Designing a minibinder for a PsbP C-terminal domain-containing protein

The target is a PsbP C-terminal domain-containing protein from a Verrucomicrobiae bacterium, possibly just one domain of it. The binding site spans several strands, a neighboring helix and the surrounding loops.

Target sequence: MSSRRTAFLAATLAATSILPMSAQENRIALGASGLSVVLPSHWRRSDQADHRGEGTFGAFQSQDRTSSWFLSEAKADSQADMSSIMEGVVKNFESAFRVNRIGEMRNGTLADSVAVFTTLEAELRSATNSDTIPFRFYLAVLDTGESLYLIQASVQAPVRPEREKEVLAMMRSLRRIAR

Starting binder, 74 residues: NPITMQEYIRMIGTLIFKGAVVDYKAKKLEAAGLDPELVKKLKALYKRYYDIVEKLLIKAYKAYEREQAEAAEQ

Backbone model:
């Protein structure tokens, strides 16, 4: 009886650098926040974000205009409970949007800071008629010790996997700027 | 001035976040038994500010939607 299993030799290339060190990363400072983010290709800074930024540090939109990413600030509290803050954010989203699903709240870190994450599936009502526009929101609240920040990313539904990967990659790329 | 849908979502999101932080701070002050009348005034002031700004944002977004609808009819 011959074996059905065939052994495959896997050769792994030693040179796995996906990005050149000097030129491929488009890392952008987020105003005076002391944070930076990597902006994916085919994403652009929103022209009006910083002019209207009452605590908004950078806002970006995908070229297809279905997706957005921005950072906003609120004055830091000593030892703020990030989960309690996020619960309040979700409650206020429910009053402003039609929220259909609330994702599991997860603890983690961003930019070496304590962070809490969730997702929302929600609908924006048109201002002029009864139509709605569905979105998935990707929310993170973090405490840098100096301030509280919200990252708010959105992808218009149906959610394309590429757009979702881009907003999550932007969120994970968040980093403190060296002083 | 008209604002786009994404600008509206951003600005509403900023109000949502700041409101959640104000409410969190107010709850901590109440739990500590500090100045309940100041806490009440701070909540009321932020609520008024939120309502005013929200109305202005809805108006600006409505103006944008009308401009898009008019352009599509040409």
């Amino acid at each position: 009886m011959s074996s059905r299993r065939t052994a495959f030799l896997a050769a792994t290339l030693a040179a796995t650098s996906i990005l050149p060190m000097s030129a491929q990363e488009n890392r952008i400072a987020l105003g005076a926040s002391g944070l930076s983010v990597v902006l994916p290709s085919h994403w652009r800074r929103s022209d009006q974000a910083d002019h209207r930024g009452e605590g908004t540090f950078g806002a970006f939109q995908s070229q297809d205009r279905t997706s957005s990413w921005f950072l906003s600030e609120a004055k830091a509290d000593s030892q703020a409970d990030m989960s309690s803050i996020m619960e309040g954010v979700v409650k206020n989203f429910e009053s402003a949007f039609r929220v259909n699903r609330i994702g599991e709240m997860r603890n983690g870190t961003l930019a070496d800071s304590v962070a809490v994450f969730t997702t929302l599936e929600a609908e924006l009502r048109s201002a002029t008629n009864s139509d709605t526009i569905p979105f998935r929101f990707y929310l993170a609240v973090l405490d840098t010790g100096e301030s509280l920040y919200l990252i708010q990313a959105s992808v218009q539904a149906p959610v394309r996997p590429e757009r979702e990967k881009e907003v999550l990659a932007m969120m994970r790329s968040l980093r403190r700027i060296a002083r | 001035n008209p604002i786009t849908m994404q600008e509206y979502i951003r600005m509403i999101g900023t109000l949502i976040f700041k409101g959640a932080v104000v409410d969190y701070k107010a709850k901590k002050l109440e739990a500590a038994g500090l100045d309940p009348e100041l806490v009440k005034k701070l909540k009321a002031l932020y609520k008024r500010y939120y309502d005013i700004v929200e109305k202005l944002l809805i108006k600006a977004y409505k103006a944008y939607e009308r401009e898009q609808a008019e352009a599509a009819e040409q």

The binder meets the site mainly through its first helix. All structures and effects on binding here come from computer prediction, not measurement. Each mutant is built on, and compared with, the baseline, meaning the best design so far. Edits always name binder residues.

Q: Binder R10 rests on target F70, and K18 hydrogen-bonds to the backbone of target E54. What do R10I and K18L do together?

A: The pair is predicted to be harmless, and the baseline stays. I10 keeps F70 and adds target A49, A59 and S68, while L18 trades its hydrogen bond for contact with target A74. Gains may offset losses, since binder V21 slips off target I85 and L148.

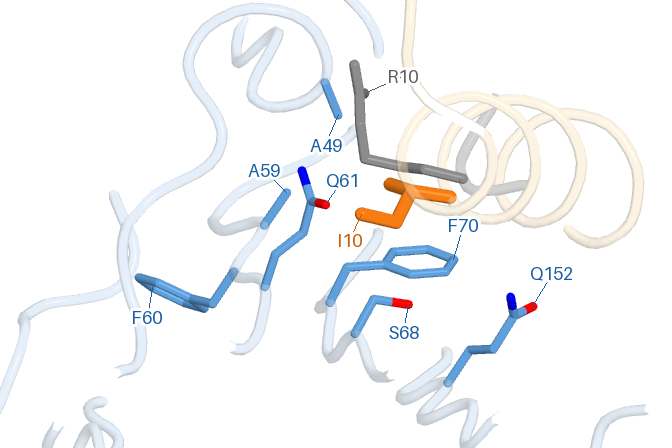
R10I near target A49, A59, S68 and F70, with the old side chain gray, the new one orange and target residues blue. Dashes in these pictures mark polar contacts in a single prediction; a bond that most other predictions lack is treated as absent in the text.

Q: Binder Q6 hydrogen-bonds to target S68, and K25 only grazes target K75 and D77. What about Q6M with K25L?

A: Predicted binding hardly moves, so neither edit is kept. M6 lies against target Q61, T66 and F135, and L25 reaches target A76. Nonpolar contact may compensate for the lost hydrogen bond.

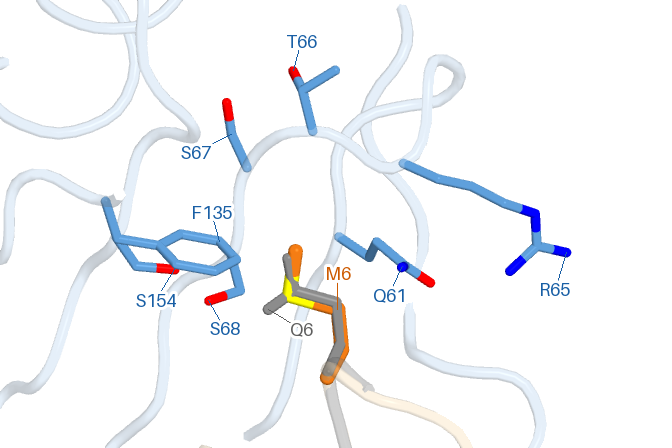
Q6M near target Q61, T66, S68 and F135.

Q: Binder G13 skims target L150 and Q152, while I58, in the second helix, has no steady partner. How does G13R with I58F fare?

A: It brings a large predicted loss and is dropped. R13 hydrogen-bonds to target S68 and Q152 and presses on F70, F93 and F137, while F58 meets target R125. Burying a bulky, charged group where glycine sat could outweigh these contacts, though neither edit is tested alone.

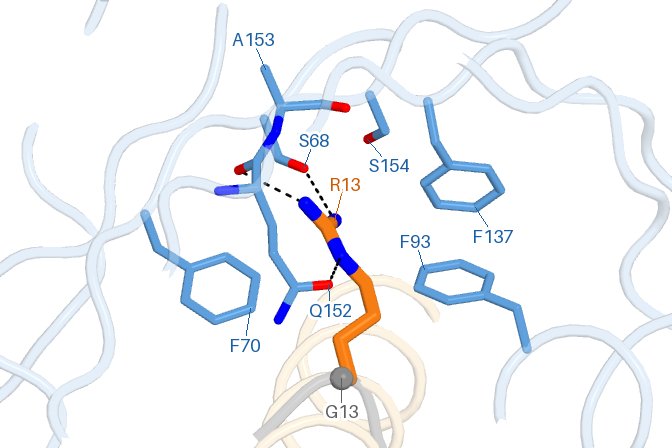
G13R among target S68, F70, F93, F137 and Q152.

Q: Binder I16 sits against target V89, N92 and F93. What happens when I16F accompanies Q6M, which again replaces the glutamine bonded to target S68?

A: No real change in binding is predicted, and the baseline holds. M6 touches target Q61 and T66. F16 leaves V89 but reaches target A96 and F97, plausibly an even exchange.

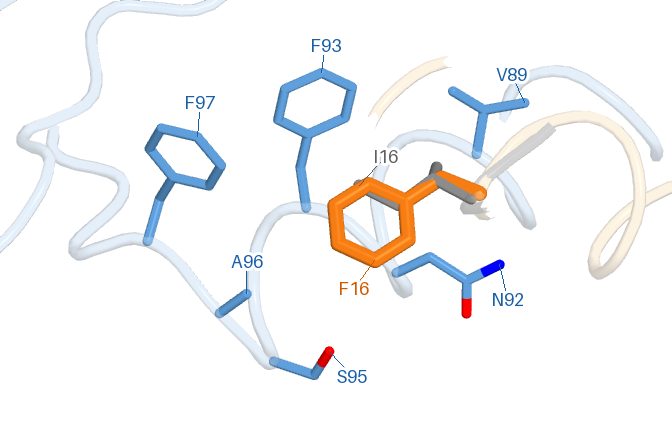
I16F near target V89, N92, F93, A96 and F97.

Q: Binder I9 nestles among target F97, F135 and F137, and K62 touches target A127. What follows from I9Y with K62R?

A: This mutant is predicted to weaken binding and is set aside. Y9 adds target L124, and R62 bonds to the backbone of target R125, but binder E65 loses contacts with target S126 and A127. Either longer side chain might unsettle that loop.

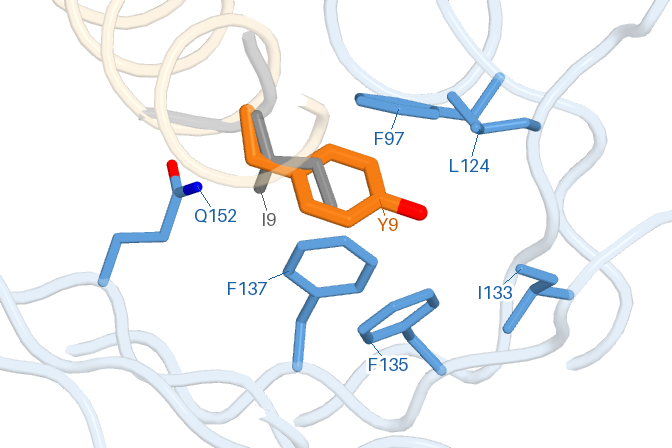
I9Y near target F97, L124, F135 and F137.

Q: Binder Y24 lies on target A80, D81, S84 and I85 and hydrogen-bonds to the D81 backbone. What does Y24P do?

A: It is predicted to diminish binding sharply, so tyrosine stays. The model cannot place this mutant reliably. Proline removes the ring and lacks the backbone NH a helix needs, so both the contact and the helix probably suffer.

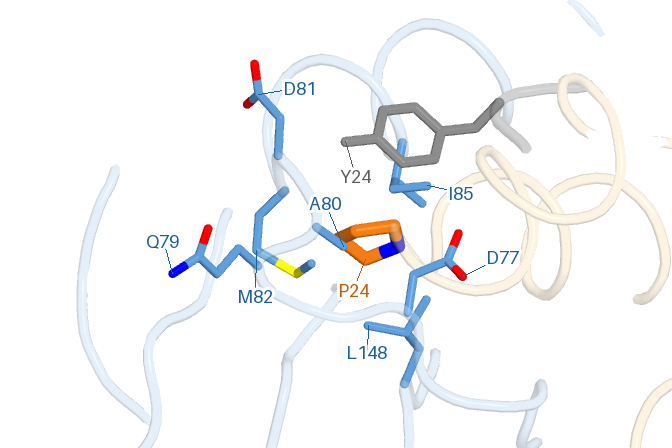
Y24P laid onto the earlier design's pose, near target A80, D81 and I85.

Q: Binder I9 contacts target F97, F135 and F137, while E65 hydrogen-bonds to the target loop from S126 to T128. What about I9L with E65R?

A: The combination is predicted to be harmless, leaving the baseline in place. L9 keeps those phenylalanines and adds target F70, whereas R65 merely brushes target I133. The loop bonds seem dispensable, unless leucine makes up for them.

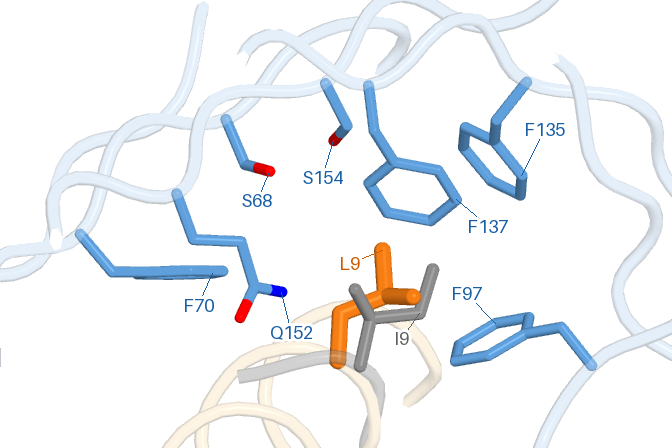
I9L among target F70, F97, F135 and F137.

Q: Binder I16 touches target V89, N92 and F93, and K18 bonds to target E54. How does I16M with K18V compare?

A: The result is a predicted loss, and both edits are discarded. M16 exchanges V89 for target A96, and V18 scarcely reaches target E73 and A74. Methionine may fit less snugly, or valine, a poor helix former, may be responsible.

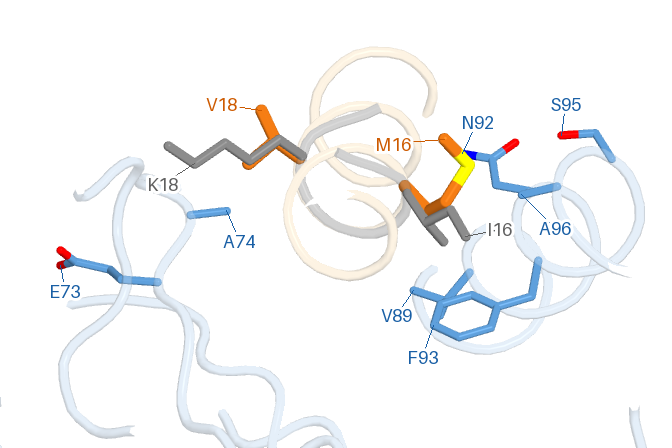
I16M and K18V near target E73, A74, V89, N92, F93 and A96.

Q: Binder E7 makes glancing contact with target Q48, and I9 occupies the cluster of target F97, F135 and F137. What do E7L and I9R do?

A: They are predicted to be very harmful and are not kept. L7 finds no steady partner. R9 bonds to target S68 and S154 but leaves F97 and F137, and binder M5 loses target I133 and F135. Charge in this greasy patch is the likelier cause, although the edits are not separated.

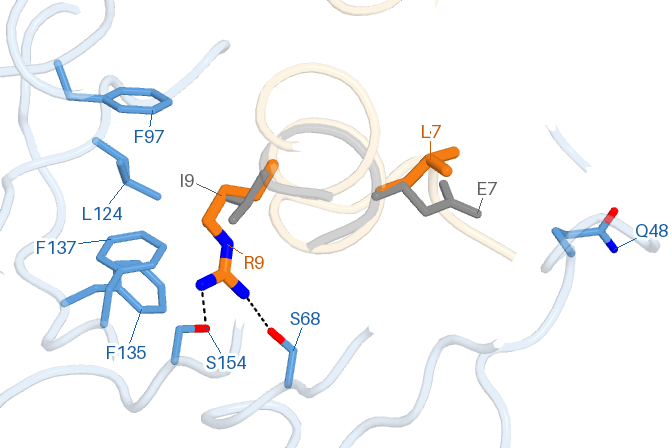
I9R and E7L near target Q48, S68, F97, F135, F137 and S154.

Q: Binder K18 hydrogen-bonds to the backbone of target E54. What does K18S do alone?

A: It is predicted to boost binding, and this mutant becomes the baseline. S18 has no steady target contact, so contacts do not explain the gain. The lysine's hydrogen bond appears unnecessary.

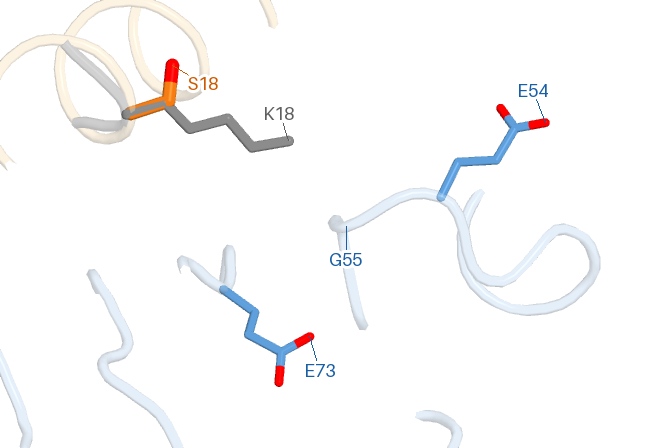
K18S near target E54, G55 and E73.

Q: With S18 in place, binder I16 still meets target V89, N92 and F93. What about I16L?

A: This edit is predicted to diminish binding, so isoleucine remains. Like methionine, leucine gives up V89 for target A96. Phenylalanine also left V89 but reached F97, suggesting that this contact needs replacing if it is lost.

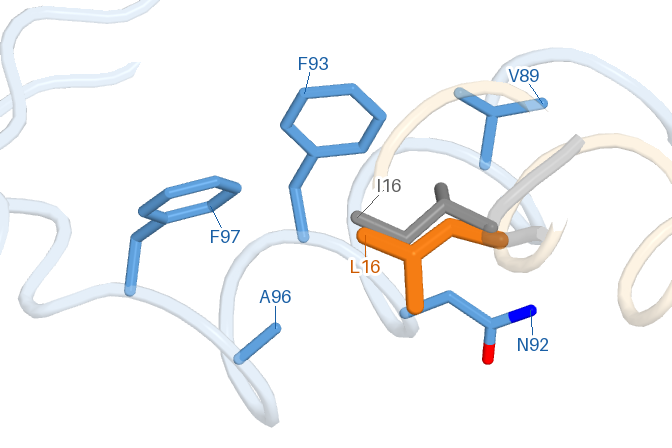
I16L near target V89, N92, F93 and A96.

Q: Binder N1 has no steady partner, and Y50, in the second helix, just grazes target N92. How does N1S with Y50M fare?

A: The pair gives a predicted gain and is carried forward as the baseline. M50 settles against N92, and S1 lightly touches target D47. Binder T4 and Q6 gain hydrogen bonds to target Q61 and the T66 backbone, respectively, while M5 and Y8 leave target L124. The binder may be seated better, but neither edit can be credited alone.

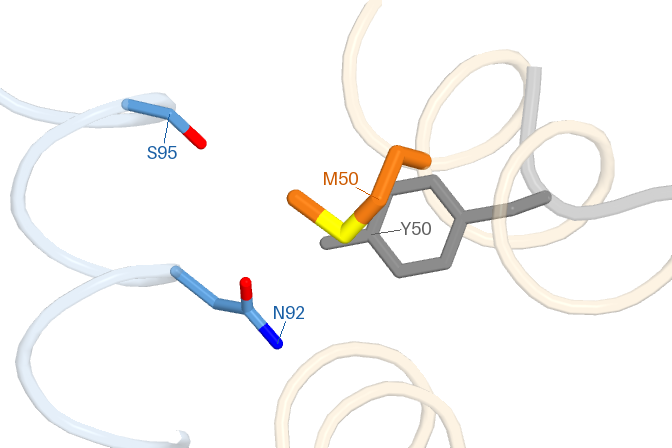
Y50M near target N92 and S95.

Q: Binder V21 now contacts target A74, A76 and I85, and L57 contacts target A96, F97 and L124. What do V21L and L57E do?

A: Predicted binding is about the same, and the baseline is retained. L21 loses A76 and E57 loses F97. Position 57 may be exposed enough to tolerate a charge.

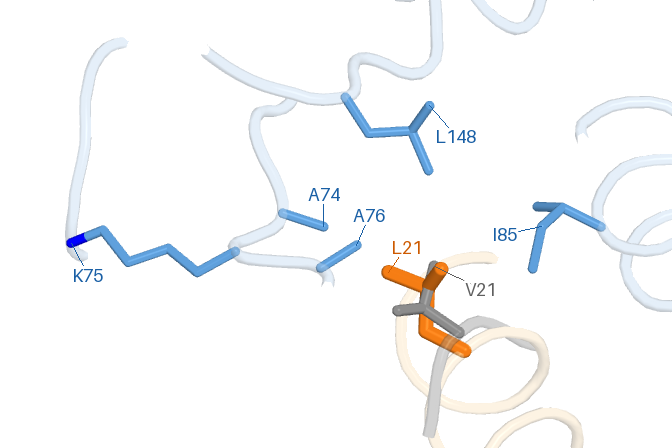
V21L near target A74, A76 and I85.

Q: Binder E7 now leans on target S46 and Q48 and bonds to the D47 backbone. What about E7N?

A: It is predicted to be harmless and is not adopted. N7 hydrogen-bonds to target S46 and Q61 instead, so one polar arrangement seems to substitute for another.

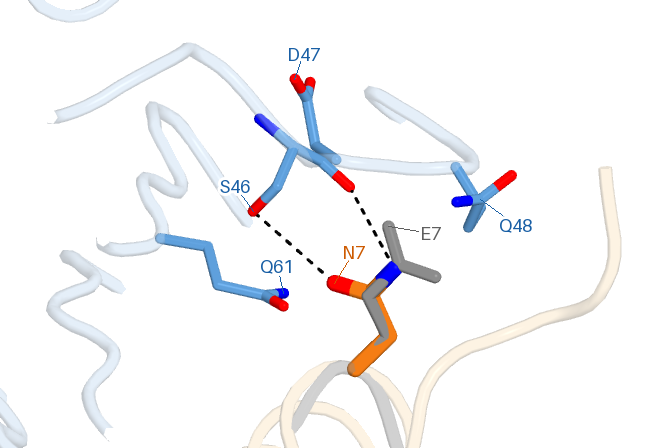
E7N near target S46, D47, Q48 and Q61.

Q: Binder A20 faces target G88 and V89. What does A20L do?

A: Leucine is predicted to weaken binding, so alanine stays. L20 touches the same residues, but binder I16 loses V89, V21 loses target I85, and Y24 loses its bond to target D81. The extra bulk probably wedges the helices apart.

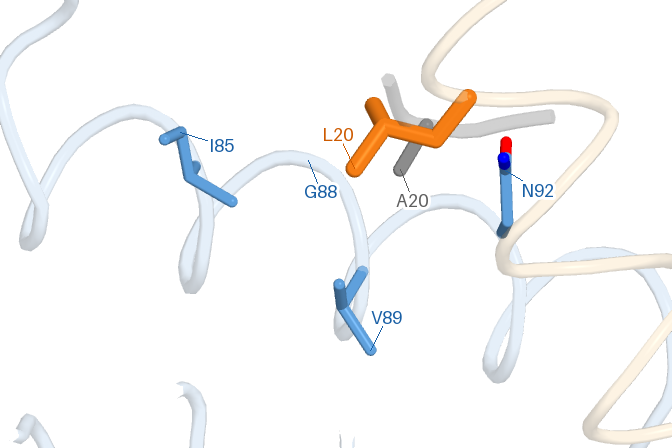
A20L near target I85, G88, V89 and N92.

The best design carries N1S, K18S and Y50M. It shows a large predicted gain over the start, with a confidently modelled interface.

Final binder: SPITMQEYIRMIGTLIFSGAVVDYKAKKLEAAGLDPELVKKLKALYKRYMDIVEKLLIKAYKAYEREQAEAAEQ

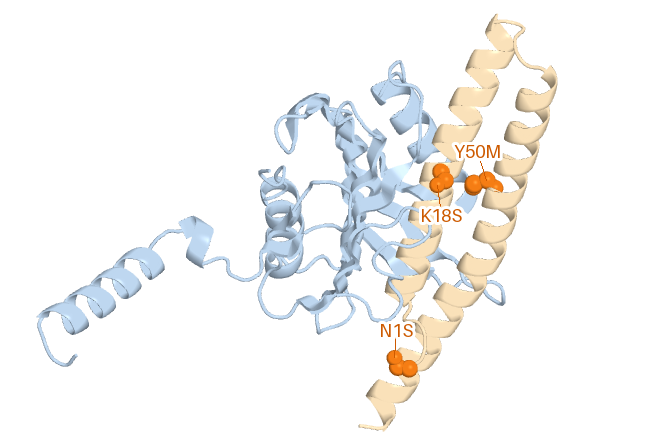
The final complex, target pale blue and binder pale orange, with side chains that differ from the start as orange spheres.

For this target, the predictions favor a nonpolar face along the binder's first helix. That means isoleucine or leucine at 9 against target F97, F135 and F137, isoleucine at 16 against V89 and F93, and small residues at 13 and 20. Binder F17, never edited, covers the target strands around A74 and L150, with V21 and Y24 extending the contact to I85. In the second helix, M50 meets target N92, and the unedited Y61 lies along L124 and I133. Serine is favored at 18, while positions 6 and 7 appear tolerant. The predictions argue against proline at 24, bulk at 20 and leucine at 16, and, from paired edits only, against arginine at 9 or 13.